Designing a minibinder for Immunity protein 42

The binder covers a surface of Immunity protein 42, from Morganellaceae, made of beta strands, their connecting loops and a neighbouring helical stretch. Aromatic and aliphatic side chains lie there among serines and charged residues. All structures and outcomes here are model predictions, and experiments might show different effects on binding.

Target sequence: MYYFEFSYPDGTVSENFILEKYRDFFMSYSENKYIWTKSHTTLASRYFSENRKIISTLFFSHHSEQGTFSLLYSHGSSGFYSLGDKDKMDQLIDLDGQLDLIFVGACIPPEKAFLAIEDFAKNPLEPSERIDWINAKDIDMTEKYRLLGLDDLEDLD

Starting binder, a helical protein of 63 residues: QSIKAKVKDIKTKEEVREVLRKVAKKFKGSDTFWEDIVIFEAQLKAGSNPEDIEQAIEDLLSQ

Modelled complex:
Amino acid sequence: MYYFEFSYPDGTVSENFILEKYRDFFMSYSENKYIWTKSHTTLASRYFSENRKIISTLFFSHHSEQGTFSLLYSHGSSGFYSLGDKDKMDQLIDLDGQLDLIFVGACIPPEKAFLAIEDFAKNPLEPSERIDWINAKDIDMTEKYRLLGLDDLEDLD
Amino acid sequence: QSIKAKVKDIKTKEEVREVLRKVAKKFKGSDTFWEDIVIFEAQLKAGSNPEDIEQAIEDLLSQ
């Protein structure tokens, strides 16, 4: 039997979709942004097989200074970033000064993040049709992974 | 120290990067390398249940 684990901005985790915990946070963000007090800037809600194999995941990275979110939907080896501004997909921001990097162009308003999680709960096997996405394979990851130190380890012999 | 052992001890973002570098080095050259690394980074950054992180590693190893 397949099942969800939803992570909520207030730090709770549940197998059940609790509409008000997402809707109140995202749709009344200005009043409720303080609820996101977890040490992580990123939350993950996951869909599992009966063997606790991860089938798909919806990630939220919170850009608290702008009041926006960068989303990643993953299914198998496929990944899709939320698309707010394609012209800024070559721009990175460090959320916390510790190389917690996100693409500026992937940041969307809270209301669109809500649509994505609502649709994930209805069909976790496809990215939401109510927001725009860009396939991660179409993004140039070179600068991100250079900053993370992943491009030069392989040349040292 | 093995990748799985380091995953169990992750407490800081520096440790996330160290695990990510080890995974990247091990799977360098695969046809889906960067796609898998994007997803694995996100799983590590979300933190959470060590068993879920171990499952994500097992998924990478089985490709």

Each candidate makes replacements in the baseline, the best design so far, and is compared with it. Numbered positions always belong to the binder.

1. K to L at position 13, with V to W at position 38, ranks worse. In the baseline, the lysine forms salt bridges with target D96 and D100, while the valine rests against target L72, Y81, M141 and Y145. The candidate cannot be placed reliably on the target, so its contacts are unknown. Lost charge pairing and crowding by tryptophan are both plausible causes.

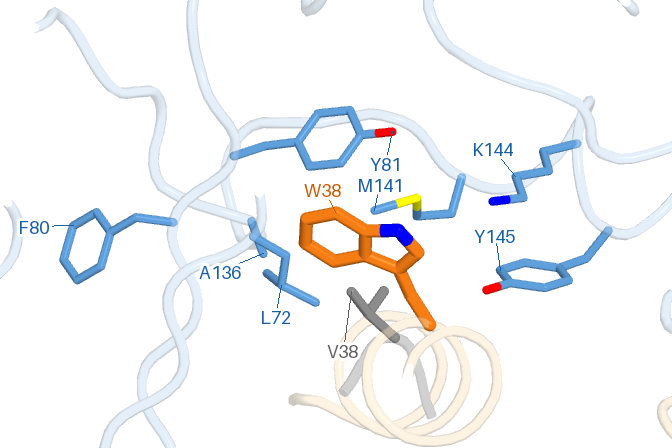
V to W at position 38 near target L72, Y81, M141 and Y145, with the old side chain gray, the new one orange and target residues blue. Only one of the repeated predictions is pictured each time, with dashes for its possible hydrogen bonds; the text follows the consensus of the predictions, so the two can differ.

2. V to E at position 38 and E to Y at position 41 are together predicted to be beneficial. The old glutamate at 41 pairs with target K144 and hydrogen bonds to Y145. The new one at 38 takes over both roles and also bonds to target Y81, while the tyrosine lies against target L148. Keeping the polar links while adding nonpolar contact may explain the gain. Both replacements enter the baseline.

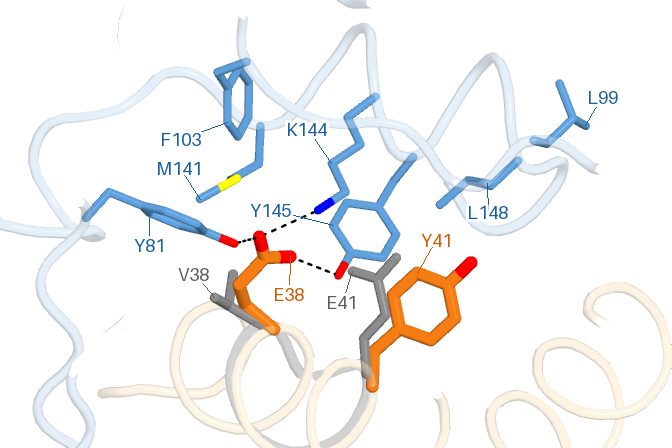
V to E at position 38 and E to Y at position 41, with target Y81, K144, Y145 and L148.

3. With E to N at position 35 and D to V at position 59, predicted binding is weaker. Position 35 exchanges packing against target K137 for hydrogen bonds to N135 and the backbone of S77 and K137. The valine, however, keeps neither the aspartate's contact with target K53 nor its bond to the I54 backbone. Either replacement could be responsible.

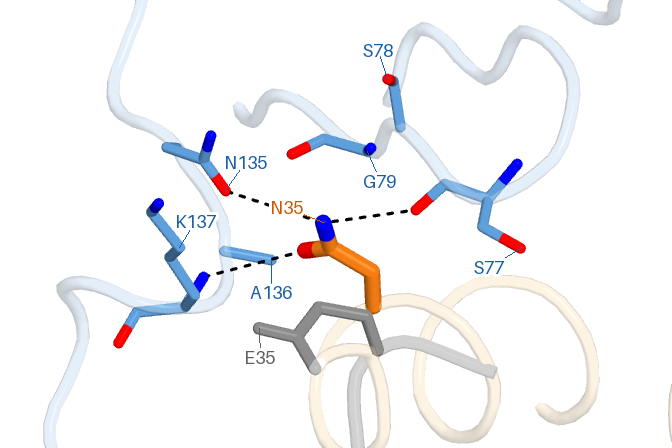
E to N at position 35, with target S77, N135 and K137.

4. R to A at position 21 is predicted to be deleterious. The arginine stretches along target L150 and L153, bonds to the G149 backbone and forms a salt bridge with D152. Alanine only grazes the two leucines. This target loop appears to suit a long side chain with a nonpolar stem and a positive tip.

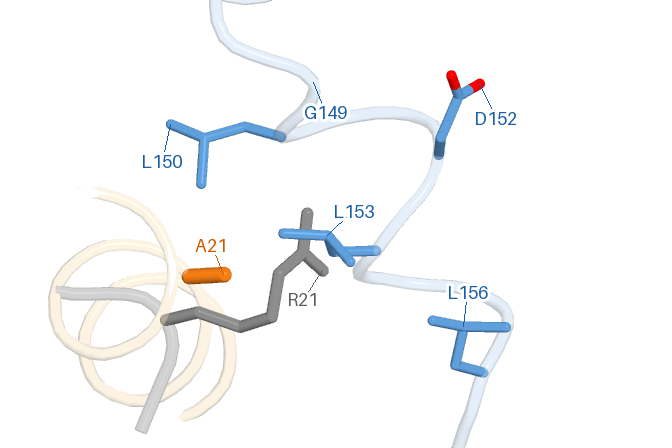
R to A at position 21, with target G149, L150, D152 and L153.

5. D to Y at position 59 ranks about the same. The aspartate's contacts with target K53 and the I54 backbone give way to ring packing against I54, I55 and G76, and binder Q63 loses a bond to the backbone of target S77. Gains and losses seem to cancel, and the baseline keeps aspartate.

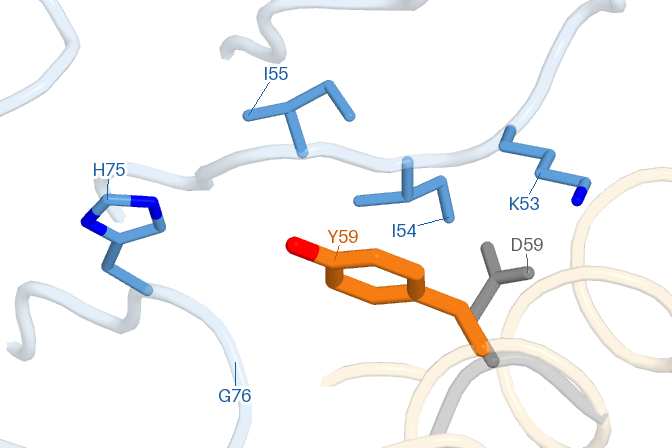
D to Y at position 59, with target K53, I54, I55 and G76.

6. L to A at position 20 is expected to give a weaker binder. Both side chains merely brush target L150, so direct contact explains little. Nearby, binder R21 shifts and loses its salt bridge with target D152. The leucine may support its neighbours or the binder's own fold.

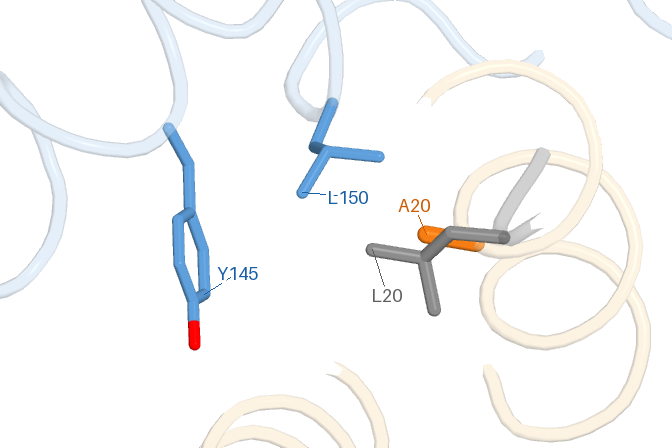
L to A at position 20, with target Y145 and L150.

7. T to Y at position 32, with E to Q at position 38, ranks far worse. The threonine touches target S77, whereas tyrosine finds no lasting partner. Glutamine still bonds to target Y81 but loses the bond to Y145 and, being uncharged, the salt bridge with K144. Binder K13 also loses its bridges to target D96 and D100, suggesting a wider disturbance that cannot be assigned to one replacement.

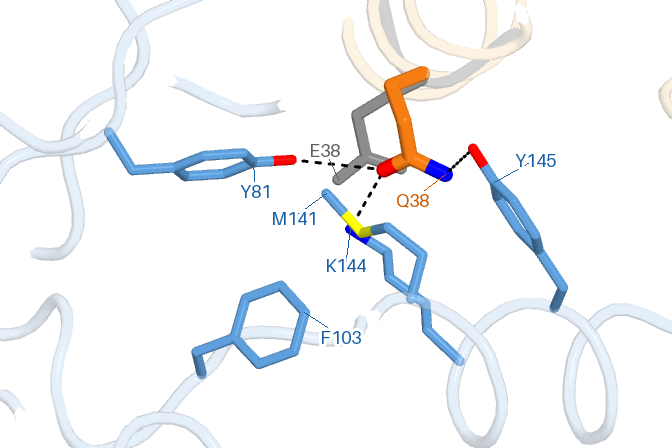
E to Q at position 38, with target Y81, M141, K144 and Y145.

8. I to T at position 39 makes predicted binding much weaker. Isoleucine fits against target S74 and S77. The smaller threonine gains a hydrogen bond to S74 but loses the S77 contact. Nonpolar bulk seems to matter even beside serines, perhaps because a buried hydroxyl must give up its bonds to water.

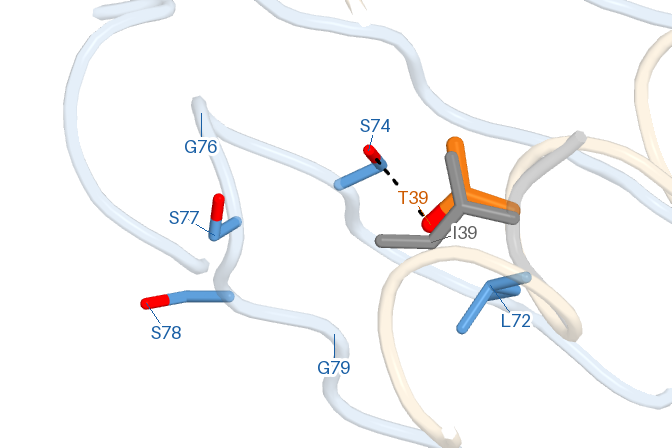
I to T at position 39, with target L72, S74 and S77.

9. E to Y at position 35 and Q to I at position 43 are jointly predicted to be strongly deleterious. Position 35 leaves target K137 for bonds to S74 and the backbone of G76 and S78. Isoleucine keeps the glutamine's contact with target F59 but cannot reproduce its hydrogen bonds to R46 and T57. That loss is a plausible cause, although the bulky tyrosine may also displace the binder.

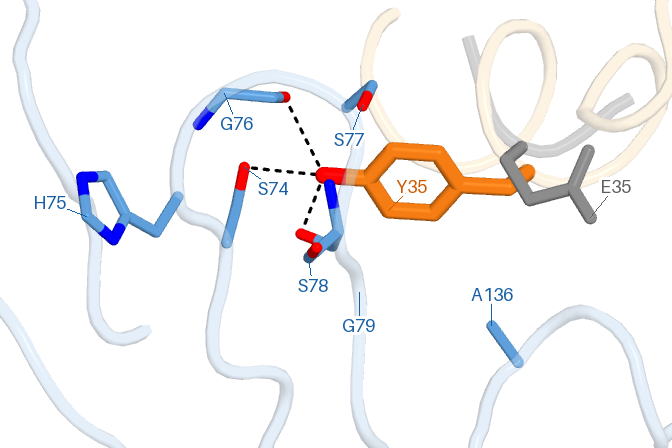
E to Y at position 35, with target S74, G76, S78 and A136.

10. E to Y at position 51 is predicted to be neutral. The glutamate has no consistent target partner, while tyrosine reaches target F48 and R52. Farther along the binder, D59 and Q63 lose contacts, which may offset the added packing. The replacement is not kept.

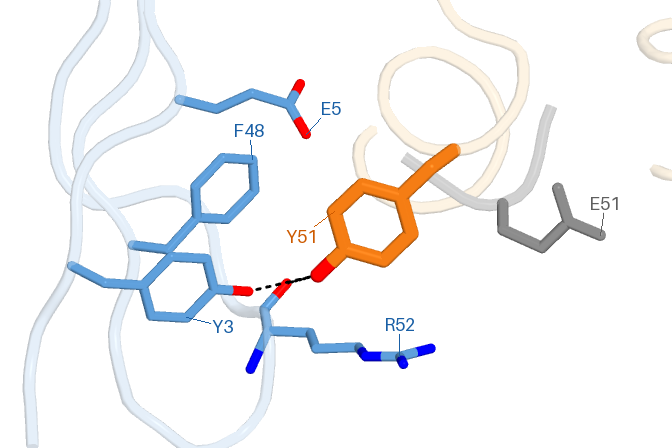
E to Y at position 51 near target F48 and R52, with the old binder laid onto the new pose.

11. D to E at position 36, with Y to L at position 41, leaves predicted binding about unchanged. Either acid hydrogen bonds to target S77. Leucine only skims target K144, Y145 and L148, where tyrosine sits against L148. The ring thus seems dispensable here, unless the longer acid compensates for its loss. The baseline stands.

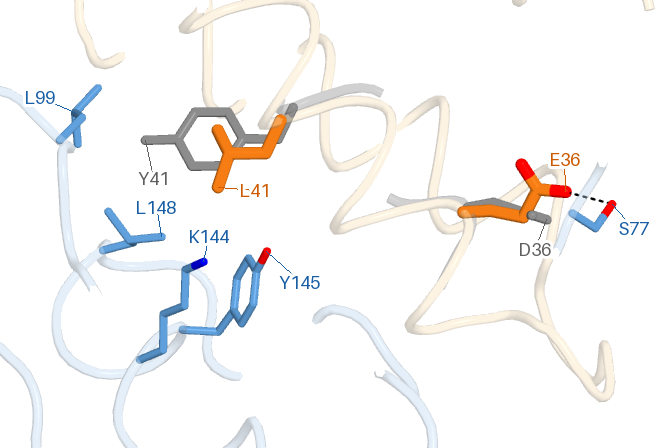
D to E at position 36 and Y to L at position 41, with target S77, Y145 and L148.

12. W to Q at position 34 ranks better. Tryptophan lies against target Y145, L153 and E154, with a hydrogen bond to E154. Glutamine instead touches target M141 and bonds to the backbone of A136 and I139. Its amide can both donate and accept hydrogen bonds, which probably suits this stretch of available backbone. This candidate becomes the baseline.

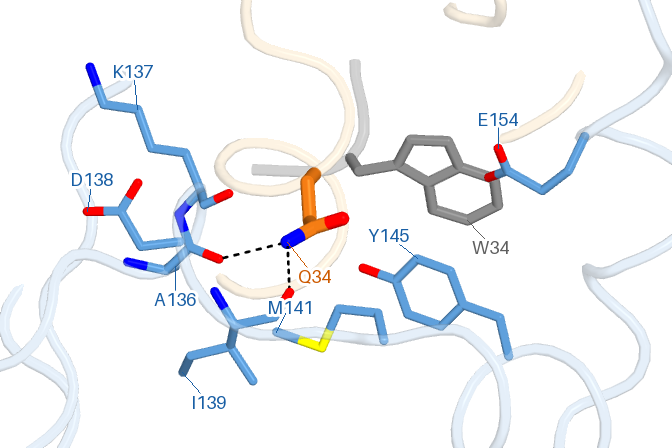
W to Q at position 34, with target A136, I139, M141, Y145 and E154.

13. E to A at position 38, with K to L at position 45, is expected to make a stronger binder. Position 38 gives up its salt bridge to target K144 and side-chain bonds to Y81 and Y145, and bonds to Y145 through its own backbone. Position 45 loses its bridge to target D100 and now hardly meets the target. Binder Q34, E35 and D36 gain contacts, so the helix may settle more closely, but neither replacement can be credited alone. Both are carried forward.

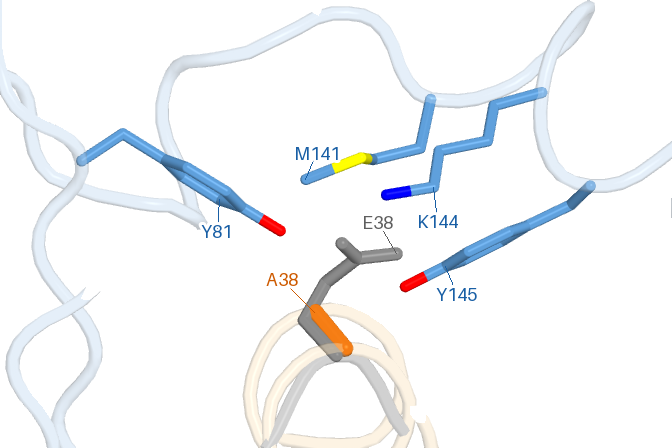
E to A at position 38, with target Y81, M141, K144 and Y145.

14. T to N at position 32, with A to E at position 38, ranks worse. Asparagine touches target S77, as threonine does. Glutamate recovers its links to target Y81, K144 and Y145, while binder Q34, E35 and D36 lose their recently gained contacts. This fits a trade between position 38 and its neighbours, but the asparagine could also account for the decline.

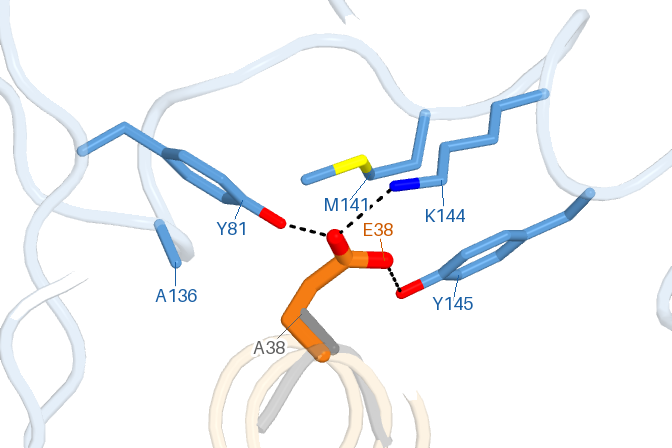
A to E at position 38, with target Y81, M141, K144 and Y145.

15. A to S at position 46 is predicted to be neutral. Serine preserves the contact with target F59, touches T42 and adds a hydrogen bond to R46. The new bond may only repay the cost of taking water away from the hydroxyl. Alanine stays in the baseline.

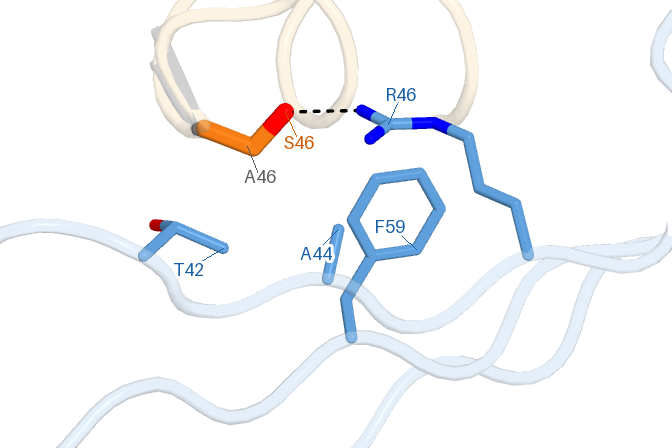
A to S at position 46, with target T42, R46 and F59.

16. T to N at position 32, on its own, weakens predicted binding. Threonine nestles against target S77, which asparagine now scarcely reaches. The branched threonine may fit this binder loop better. Because this replacement is unfavourable alone, candidate 14 does not establish that glutamate at position 38 is harmful.

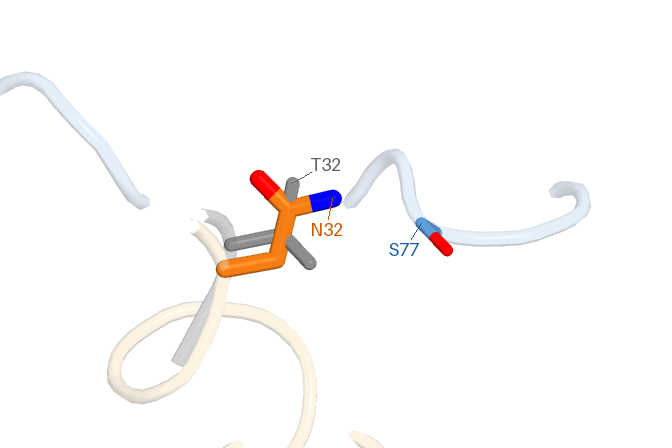
T to N at position 32, with target S77.

The best design overall is candidate 13, which ranks far better than the start and has a confidently predicted interface. Its net replacements are W to Q at position 34, V to A at position 38, E to Y at position 41 and K to L at position 45.

Final sequence: QSIKAKVKDIKTKEEVREVLRKVAKKFKGSDTFQEDIAIFYAQLLAGSNPEDIEQAIEDLLSQ

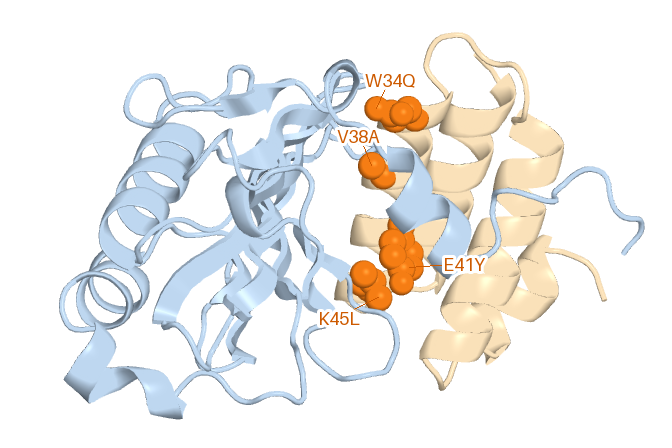
The final complex, with the target pale blue, the binder pale orange and side chains that differ from the start as orange spheres.

The predictions favor a binder whose second and third helices carry most of the interface. On the second, they favor long, positive side chains facing acidic loops: binder K13 pairs with target D96 and D100, binder R17 reaches the backbone of target Q98, and binder R21 lies along target G149 and L150. Leucine is preferred to alanine at position 20, despite its modest contact.

On the third helix, the clearest preferences are a backbone-binding amide at position 34 and a branched nonpolar side chain at position 39, with threonine just before the helix at position 32. Alanine at 38, tyrosine at 41, glutamine at 43 and leucine at 45 belong to the favored combination, but their support comes only from paired replacements.

The predictions argue against alanine at positions 20 and 21, threonine at 39 and asparagine at 32. Extra contacts from serine at 46 or tyrosine at 51 or 59 bring no predicted gain, so each new contact should be weighed against what the rest of the interface gives up.